Mutating an antibody Fv against an HxlR family regulator

The starting design is an antibody Fv modelled against the helices of its target, a DNA-binding HxlR family transcriptional regulator from Actinomycetes.

Target: MSIAIDVVGGKWKLHLMWVLAEGPQRFGQIRRLLTGVSEKVLAENLRHLEAAGVVHREIYPEIPPRVEYSLTPRGEELSEALSALEAWGDKHRDHVLSCELSTA

Starting design: VH: QVQLVQSGAEVKKPGASVKVSCKAFGYTFIVFEIHWVRQAPGQGLEWVGWIKASTGSTNYAQKFQGRVTMTRDTSISTAYMELSRLRSDDTAVYYCARAMRITGTLSIWGQGTMVTVSS VL: DIQMTQSPSSVSASVGDRVTIACRASESIDIYLNWYQQRPGKAPQLLIYAADLLQSGVPSRFSGSGSGTDFTLTINSLQPEDFATYYCQQGYSDSLTFGGGTKLEIK

In silico complex, binder last:
């Protein structure tokens, strides 16, 4: 089982990587940008990515506290790798789709 | 720190082609799309198309199909837009911009390249 | 293509005024509506994305609202630097489109 698949697997983690590539975001901003995600599901996905070392959660001492999420250096590296994988998928799209049709 | 720097102004005759470059600094080039937007003198903004830096895949506005070609060179973090069979109404400032993938938001813009088409 | 209609095409206002600019999409674009400011001779700059999120560094007197087809940009207490042209743009489709622009002029 690939470690990379374990880290980014699931509906929301790839979208999270793309949102955070733009820079630090607050939880509410992320939730608005990922329409349809529940607070619970978003928190679970962010916690998983934080535990994997690809997302950093920063707490600024304000009243109320300001919490921001960003990509770590490992997360930036993963984002670049995912772009290369997307390129492979696009290059081979027609072949992969024809194989799915032949198994129908 | 994050910025897009475009090539200099161009003066062309009708029927010629122009190729504008857009060099990216301060971010991982292949993670984002580059969009091209033009603005004729005194007019509004007009979307020309985009290129995915990672794949080289493109999407062009229908008005420009067959006349525009967008490419990129990932080794130098540079995108290109080439417009052929130029007409006087192609006179415009051409901007490149980096897009946020999910919202189609053009968050970072180049300084613009004036392309003048005159006989 | 999704057509974006801005109104008004121009507005005359004074420093300190409150101005509202409207943008209508020809079909639902959910929240994927962005606002740009363009000063004469300059590239456009992002003000608001996803209908109501302020870009970093944008003053709080700017606000956005709306979803679906009808969106507004509001500028509270106009400042001299706010006299510019404003564009809405939908990012819902793979093919982006802009509104026609609203020129905000000093009265």
């Amino acid at each position: 089982m690939s470690i990379a698949i374990d880290v980014v697997g699931g509906k929301w983690k790839l979208h999270l990587m793309w949102v955070l590539a733009e820079g630090p975001q607050r939880f509410g901003q992320i939730r608005r940008l990922l329409t349809g995600v529940s607070e619970k599901v978003l928190a679970e996905n962010l916690r998983h990515l934080e535990a994997a070392g690809v997302v950093h959660r920063e707490i600024y001492p304000e009243i109320p506290p300001r919490v921001e999420y960003s990509l770590t250096p490992r997360g930036e590296e993963l984002s670049e790798a995912l772009s290369a994988l997307e390129a492979w998928g696009d290059k081979h799209r027609d072949h992969v789709l024809s194989c799915e049709l032949s198994t129908a | 720190q994050v910025q897009l720097v475009q090539s200099g102004a161009e003066v062309k005759k009708p029927g010629a082609s122009v190729k504008v470059s857009c060099k990216a600094f301060g971010y991982t080039f292949i993670v984002f799309e580059i969009h091209w937007v033009r603005q004729a003198p005194g007019q509004g903004l007009e979307w020309v198309g985009w290129i995915k830096a990672s794949t080289g895949s493109t999407n062009y506005a229908q008005k420009f199909q067959g006349r525009v070609t967008m490419t990129r060179d990932t080794s130098i973090s540079t995108a290109y837009m080439e417009l052929s069979r130029l007409r006087s109404d192609d006179t415009a400032v051409y901007y490149c911009a980096r897009a946020m993938r999910i919202t189609g938001t053009l968050s970072i813009w180049g300084q613009g390249t004036m392309v003048t088409v005159s006989s | 293509d999704i057509q974006m209609t801005q109104s008004p095409s121009s507005v005359s206002a004074s420093v300190g005024d409150r101005v509202t600019i409207a943008c209508r999409a020809s079909e639902s674009i959910d929240i994927y509506l962005n606002w740009y400011q363009q000063r004469p001779g300059k590239a456009p700059q992002l003000l608001i994305y996803a209908a109501d999120l302020l870009q970093s560094g944008v003053p709080s007197r700017f606000s956005g609202s709306g979803s679906g087809t009808d969106f507004t940009l509001t500028i509270n207490s106009l400042q001299p630097e706010d006299f510019a042209t404003y564009y809405c743009q939908q990012g819902y489709s793979d093919s982006l489109t802009f509104g026609g622009g609203t020129k905000l002029e000093i009265k």

Binder residues are marked HC (heavy chain) or LC (light chain), and unmarked residues are the target's. Numbering is sequential along each chain, not by an antibody scheme.

HC CDR1 and CDR2 lie along the helical stretch from S79 to D90, where HC K52 and, from CDR3, HC R101 form salt bridges with E86. HC F32, HC R98 and HC M100 gather around E22, while the light chain meets Q29, R32 and L33. Nothing here is measured in a lab: structures are predicted, and each effect is judged from the computed interface.

Each round mutates the reference, the best design so far, and only improvements carry forward.

Q: What do HC V31->N, HC I102->F and LC S95->A do in round 1?

A: They are predicted to impair binding. In the reference, HC V31 touches S79, HC I102 touches H15, and LC S95 has no steady partner. The variant cannot be placed reliably, so contacts cannot explain the loss.

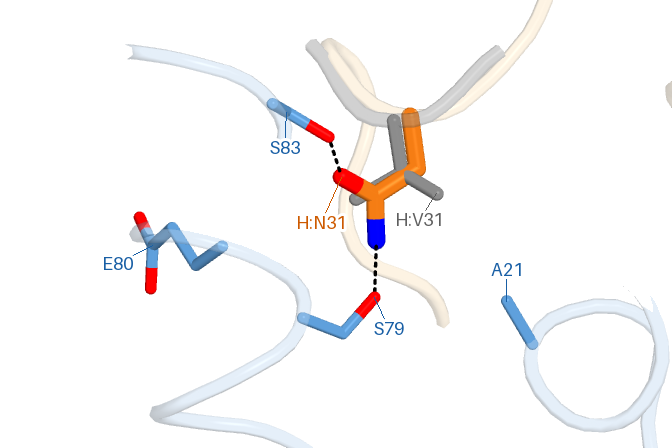
HC V31->N near S79, E80 and S83, with the old side chain gray, the new one orange and target residues blue. Only one of the repeated predictions is pictured each time, with dashes for its possible hydrogen bonds; the discussion ignores those that don't recur across predictions.

Q: How does round 2 fare with HC F32->L and LC D52->Y?

A: Predicted binding is greatly reduced. The mutations remove an aromatic ring lying against A21 and E22, and a salt bridge to R32. Either change could matter, but the new pose is too uncertain to tell.

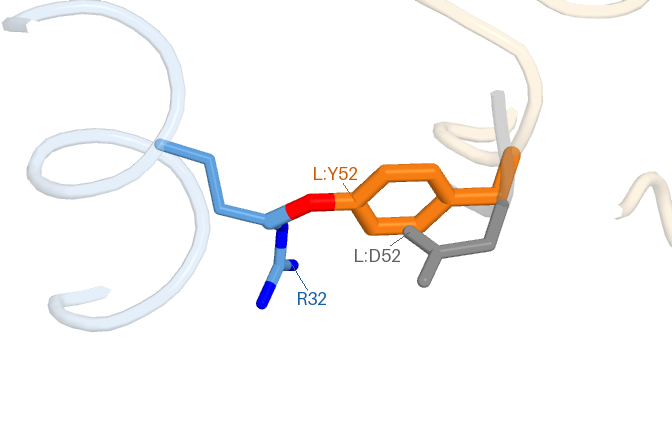
LC D52->Y beside target R32.

Q: What follows from HC R101->K, LC Y32->V and LC D52->Q in round 3?

A: Predicted binding is essentially unchanged, so the reference stays. HC K101 keeps arginine's contact with W18 and salt bridge to E86. LC V32 gives up only a glancing touch on T35. LC Q52 still meets R32 without a salt bridge, suggesting that this charge pair is dispensable.

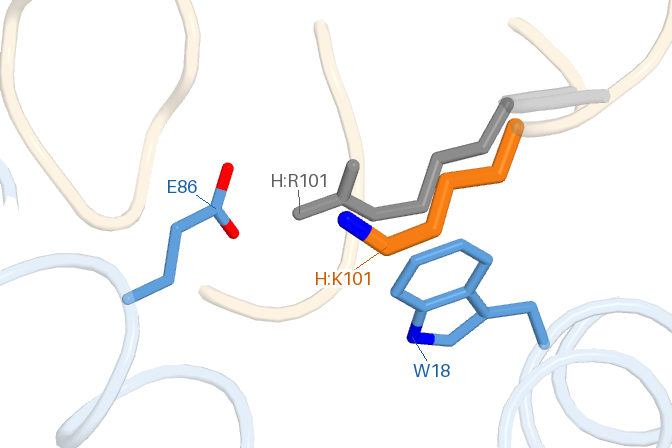
HC R101->K with target W18 and E86.

Q: Round 4 tries HC S57->K and LC Y32->L. What happens?

A: The variant performs about the same in silico and is not kept. The old residues only graze D90 and T35, respectively, and neither replacement finds a steady partner. Elsewhere, the HC K52 bridge to E86 and contacts with H15 and L33 disappear without evident net cost.

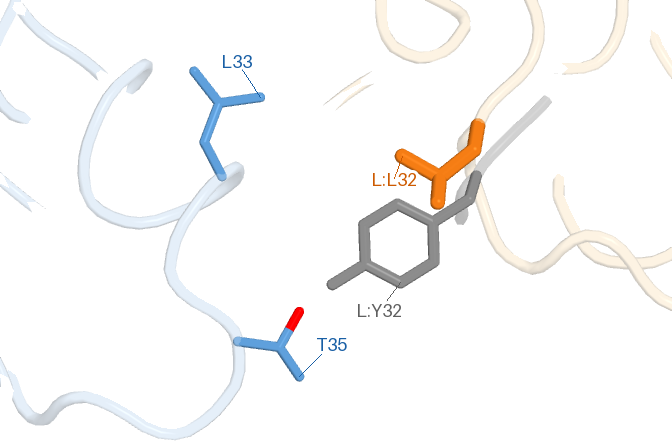
LC Y32->L with target L33 and T35.

Q: What about HC V31->T, LC Y32->S and LC D52->F in round 5?

A: This combination is expected to reduce affinity. It adds polarity beside S79, removes the ring near T35 and replaces the acidic partner of R32 with a hydrophobic ring. No dependable pose emerges, leaving the cause open.

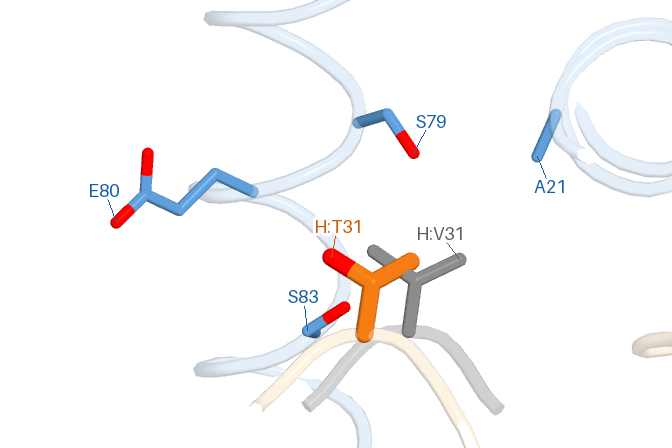
HC V31->T near target S79, E80 and S83.

Q: What does HC T55->S do alone in round 6?

A: It is predicted to improve binding and enters the reference. In CDR2, threonine rests against E86, A87 and D90. Serine keeps the latter two contacts and hydrogen-bonds to D90, perhaps because losing the methyl group lets the hydroxyl turn toward the carboxylate. The gain comes despite HC I102 leaving H15.

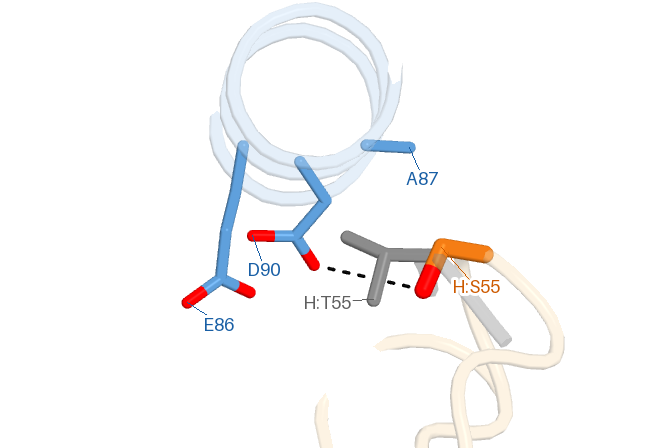
HC T55->S with target E86, A87 and D90.

Q: Round 7 brings HC S54->N and HC S57->V. With what result?

A: The pair is expected to enhance affinity, and both carry forward. Where serine simply touches S83, the longer HC N54 also reaches A87 and hydrogen-bonds to E86 and the S83 backbone. HC V57 turns a faint contact with D90 into steady packing, and HC I102 gains W18. Either mutation could supply the benefit.

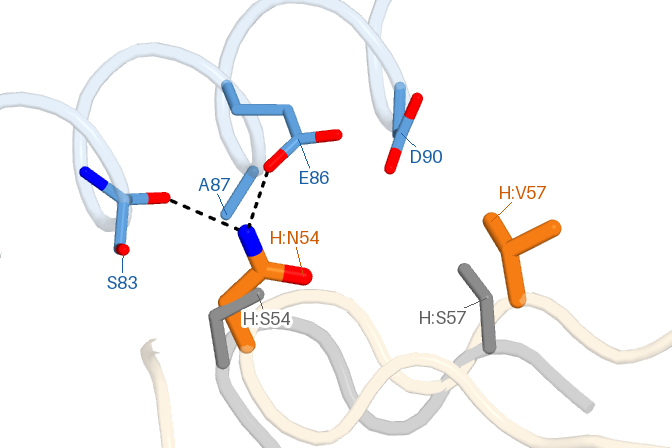
HC S54->N and HC S57->V with target S83, E86, A87 and D90.

Q: How do HC T28->S, HC I102->P and HC S107->T compare in round 8?

A: The variant outperforms the reference in silico and replaces it. HC S28 adds a hydrogen bond to its E80 contact, and HC V31 now meets E80 too. HC T107 nestles against E22 and hydrogen-bonds to it, where serine had only a marginal contact. These gains plausibly outweigh the retreat of HC P102, which leaves H15 and W18 and merely brushes V19 and L33.

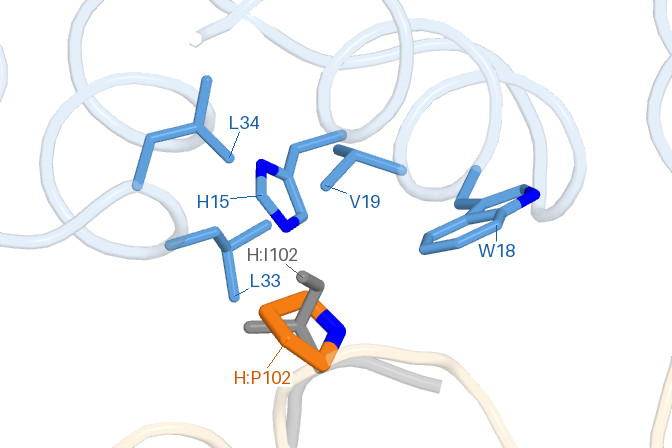
HC I102->P among target H15, W18, V19 and L33.

Q: What comes of HC S28->T, HC V31->N and HC I34->M in round 9?

A: Predicted binding is reduced. Restoring HC T28 removes the hydrogen bond to E80. HC N31 trades packing against S79 and E80 for hydrogen bonds to S79 and S83, which may not repay the cost of shedding water. Neither residue at HC 34 steadily contacts the target.

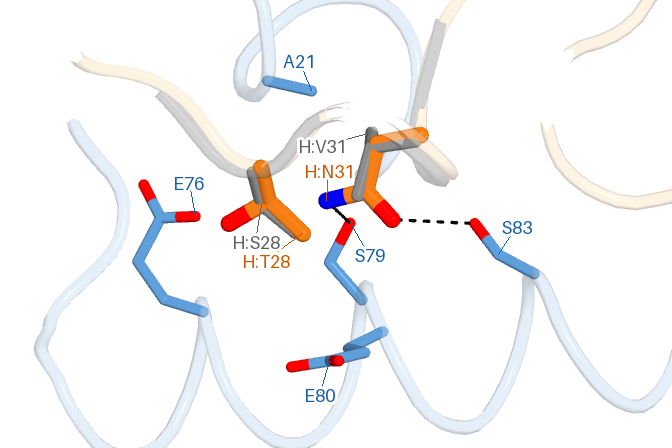
HC V31->N and HC S28->T with target S79, E80 and S83.

Q: Round 10 pairs LC Y49->R with LC L53->Y. What is the effect?

A: Together they are predicted to diminish binding. Framework residue LC Y49 hydrogen-bonds to Q25 and leans on L33, whereas arginine only skims E22 and Q25. LC Y53 keeps Q29 but exchanges R32 and L33 for R26. Both positions thus abandon hydrophobic L33, a likely cost.

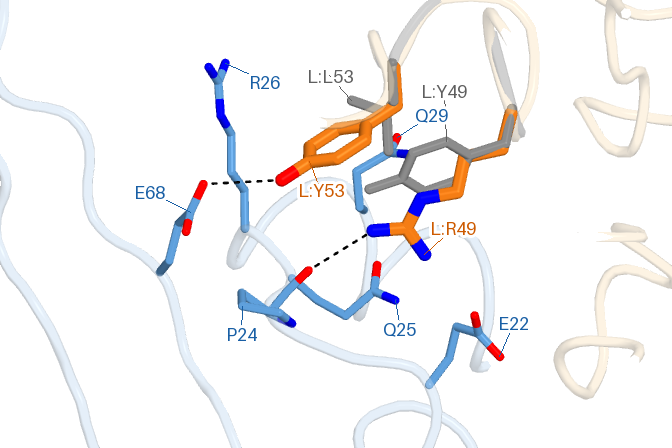
LC L53->Y and LC Y49->R near target E22, Q25, R26 and Q29, with the old binder overlaid on the new pose.

Q: What do HC S28->Y and HC I30->R do in round 11?

A: The variant underperforms in silico. HC Y28 spreads over E76, E77 and E80 but loses serine's hydrogen bond. HC R30 swaps packing against E80 and S83 for a salt bridge to E80. That apparently fails to compensate, especially as HC R101 also loses W18 and LC Y49 loses L33.

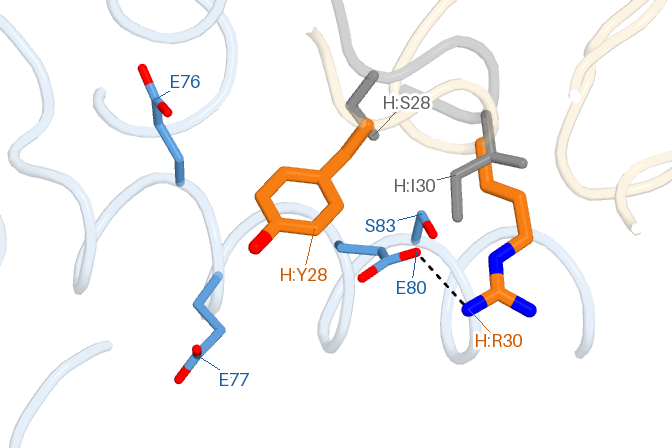
HC S28->Y and HC I30->R with target E76, E77, E80 and S83.

Q: How does round 12 go with HC G104->N and LC D52->S?

A: The pair is predicted to boost binding and joins the reference. LC S52 replaces the salt bridge to R32 with a hydrogen bond. HC 104 has no steady target contact before or after, yet nearby HC M100 gains V19 and HC P102 gains W18, while HC V31 loses S79. HC CDR3 may settle differently, though neither mutation is tested alone.

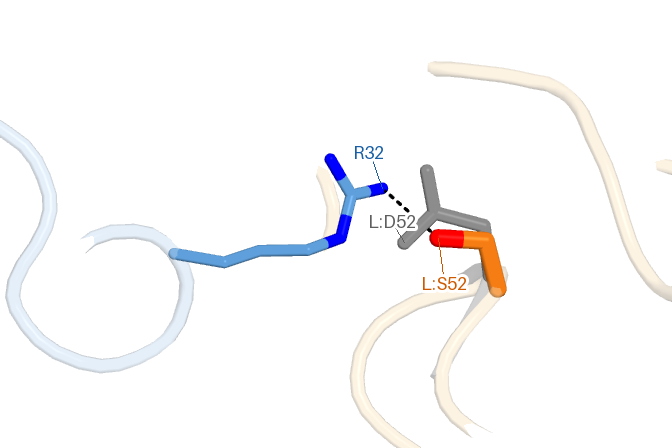
LC D52->S beside target R32.

Q: Round 13 changes only HC V31->R. What happens?

A: It is predicted to impair binding. Arginine keeps the E80 contact, forms a salt bridge with E76 and hydrogen-bonds to S79. However, HC S28 loses its packing against E80 and HC F32 against E22, suggesting that the long side chain unsettles its neighbours.

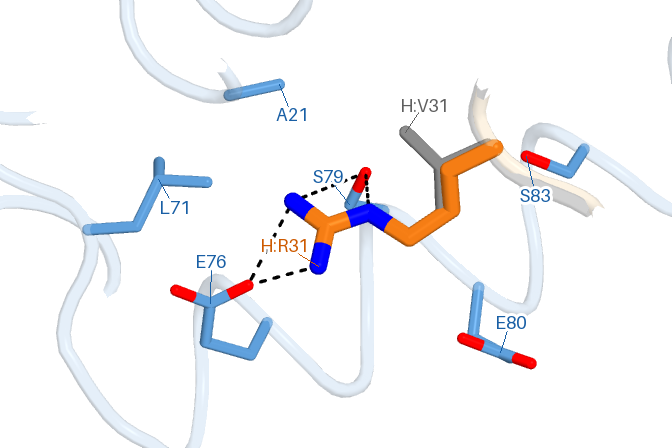
HC V31->R with target E76, S79 and E80.

Q: What follows from HC K52->N and HC R101->N in round 14?

A: They are expected to reduce affinity sharply. In the reference, HC K52 pairs with E86 and D90, and HC R101 pairs with E86 while lying against W18. The variant has no trustworthy pose, but removing both positive charges from this acidic patch is a plausible cause.

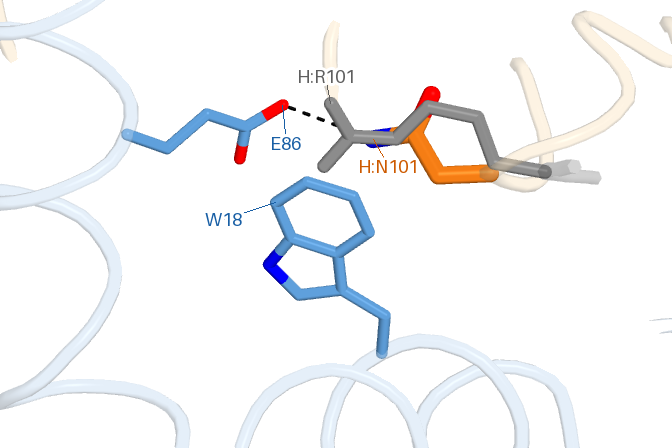
HC R101->N with target W18 and E86.

Q: How do LC Y49->W and LC A50->D fare in round 15?

A: They underperform by a wide margin in silico. LC W49 touches Q29 and L33 but lacks tyrosine's hydrogen bond to Q25. LC D50 keeps the backbone hydrogen bond to R32 without gaining a salt bridge. Meanwhile HC M100 loses V19 and L33, and HC P102 loses W18, so the harm may spread through HC CDR3.

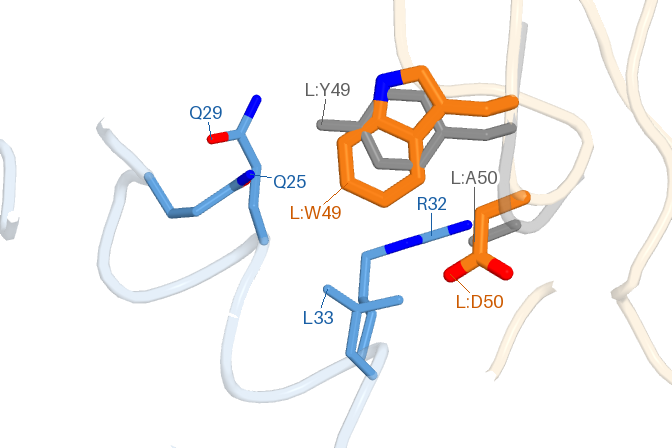
LC Y49->W and LC A50->D with target Q25, Q29, R32 and L33.

The best design overall comes from round 12. It carries HC T28->S, HC S54->N, HC T55->S, HC S57->V, HC I102->P, HC G104->N, HC S107->T and LC D52->S. Its interface is modelled confidently, and predicted binding is greatly improved over the start.

Final design: VH: QVQLVQSGAEVKKPGASVKVSCKAFGYSFIVFEIHWVRQAPGQGLEWVGWIKANSGVTNYAQKFQGRVTMTRDTSISTAYMELSRLRSDDTAVYYCARAMRPTNTLTIWGQGTMVTVSS VL: DIQMTQSPSSVSASVGDRVTIACRASESIDIYLNWYQQRPGKAPQLLIYAASLLQSGVPSRFSGSGSGTDFTLTINSLQPEDFATYYCQQGYSDSLTFGGGTKLEIK

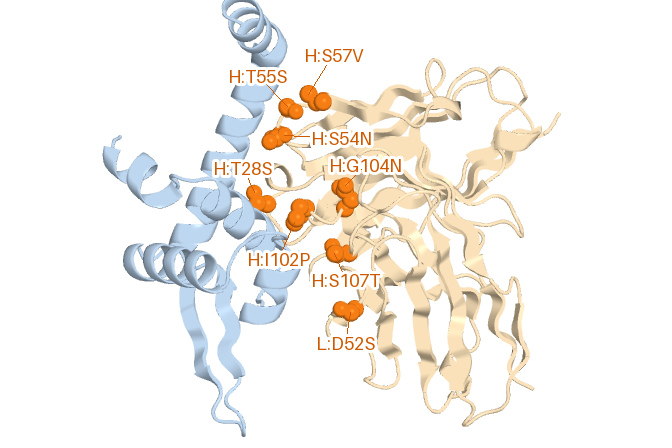
The final complex, with the target pale blue, the binder pale orange and side chains that differ from the start as orange spheres.

Along the acidic helix, the predictions favor positive charges at HC 52 and HC 101, where lysine appears able to replace arginine. They also favor compact hydrogen bonders: HC S28 for E80, HC N54 for S83 and E86, and HC S55 for D90, the only gain shown in isolation. Aliphatic HC I30, HC V31 and HC V57 supply packing.

Around E22, the favored design keeps aromatic HC F32, charged HC R98 and the hydroxyl of HC T107. Nonpolar HC M100, HC P102 and LC L53 cover W18, V19 and L33, and LC Y49 offers a ring to L33 and a hydrogen bond to Q25. A neutral polar residue at LC 52 appears sufficient for R32.

The predictions disfavor variants with polar or long residues at HC 31, bulkier ones at HC 28 and HC 30, aromatics at LC 52, disturbed packing around LC 49, or neither positive partner for E86, although most of these warnings rest on combined mutations. Added salt bridges do not pay off here when existing packing is lost along the way.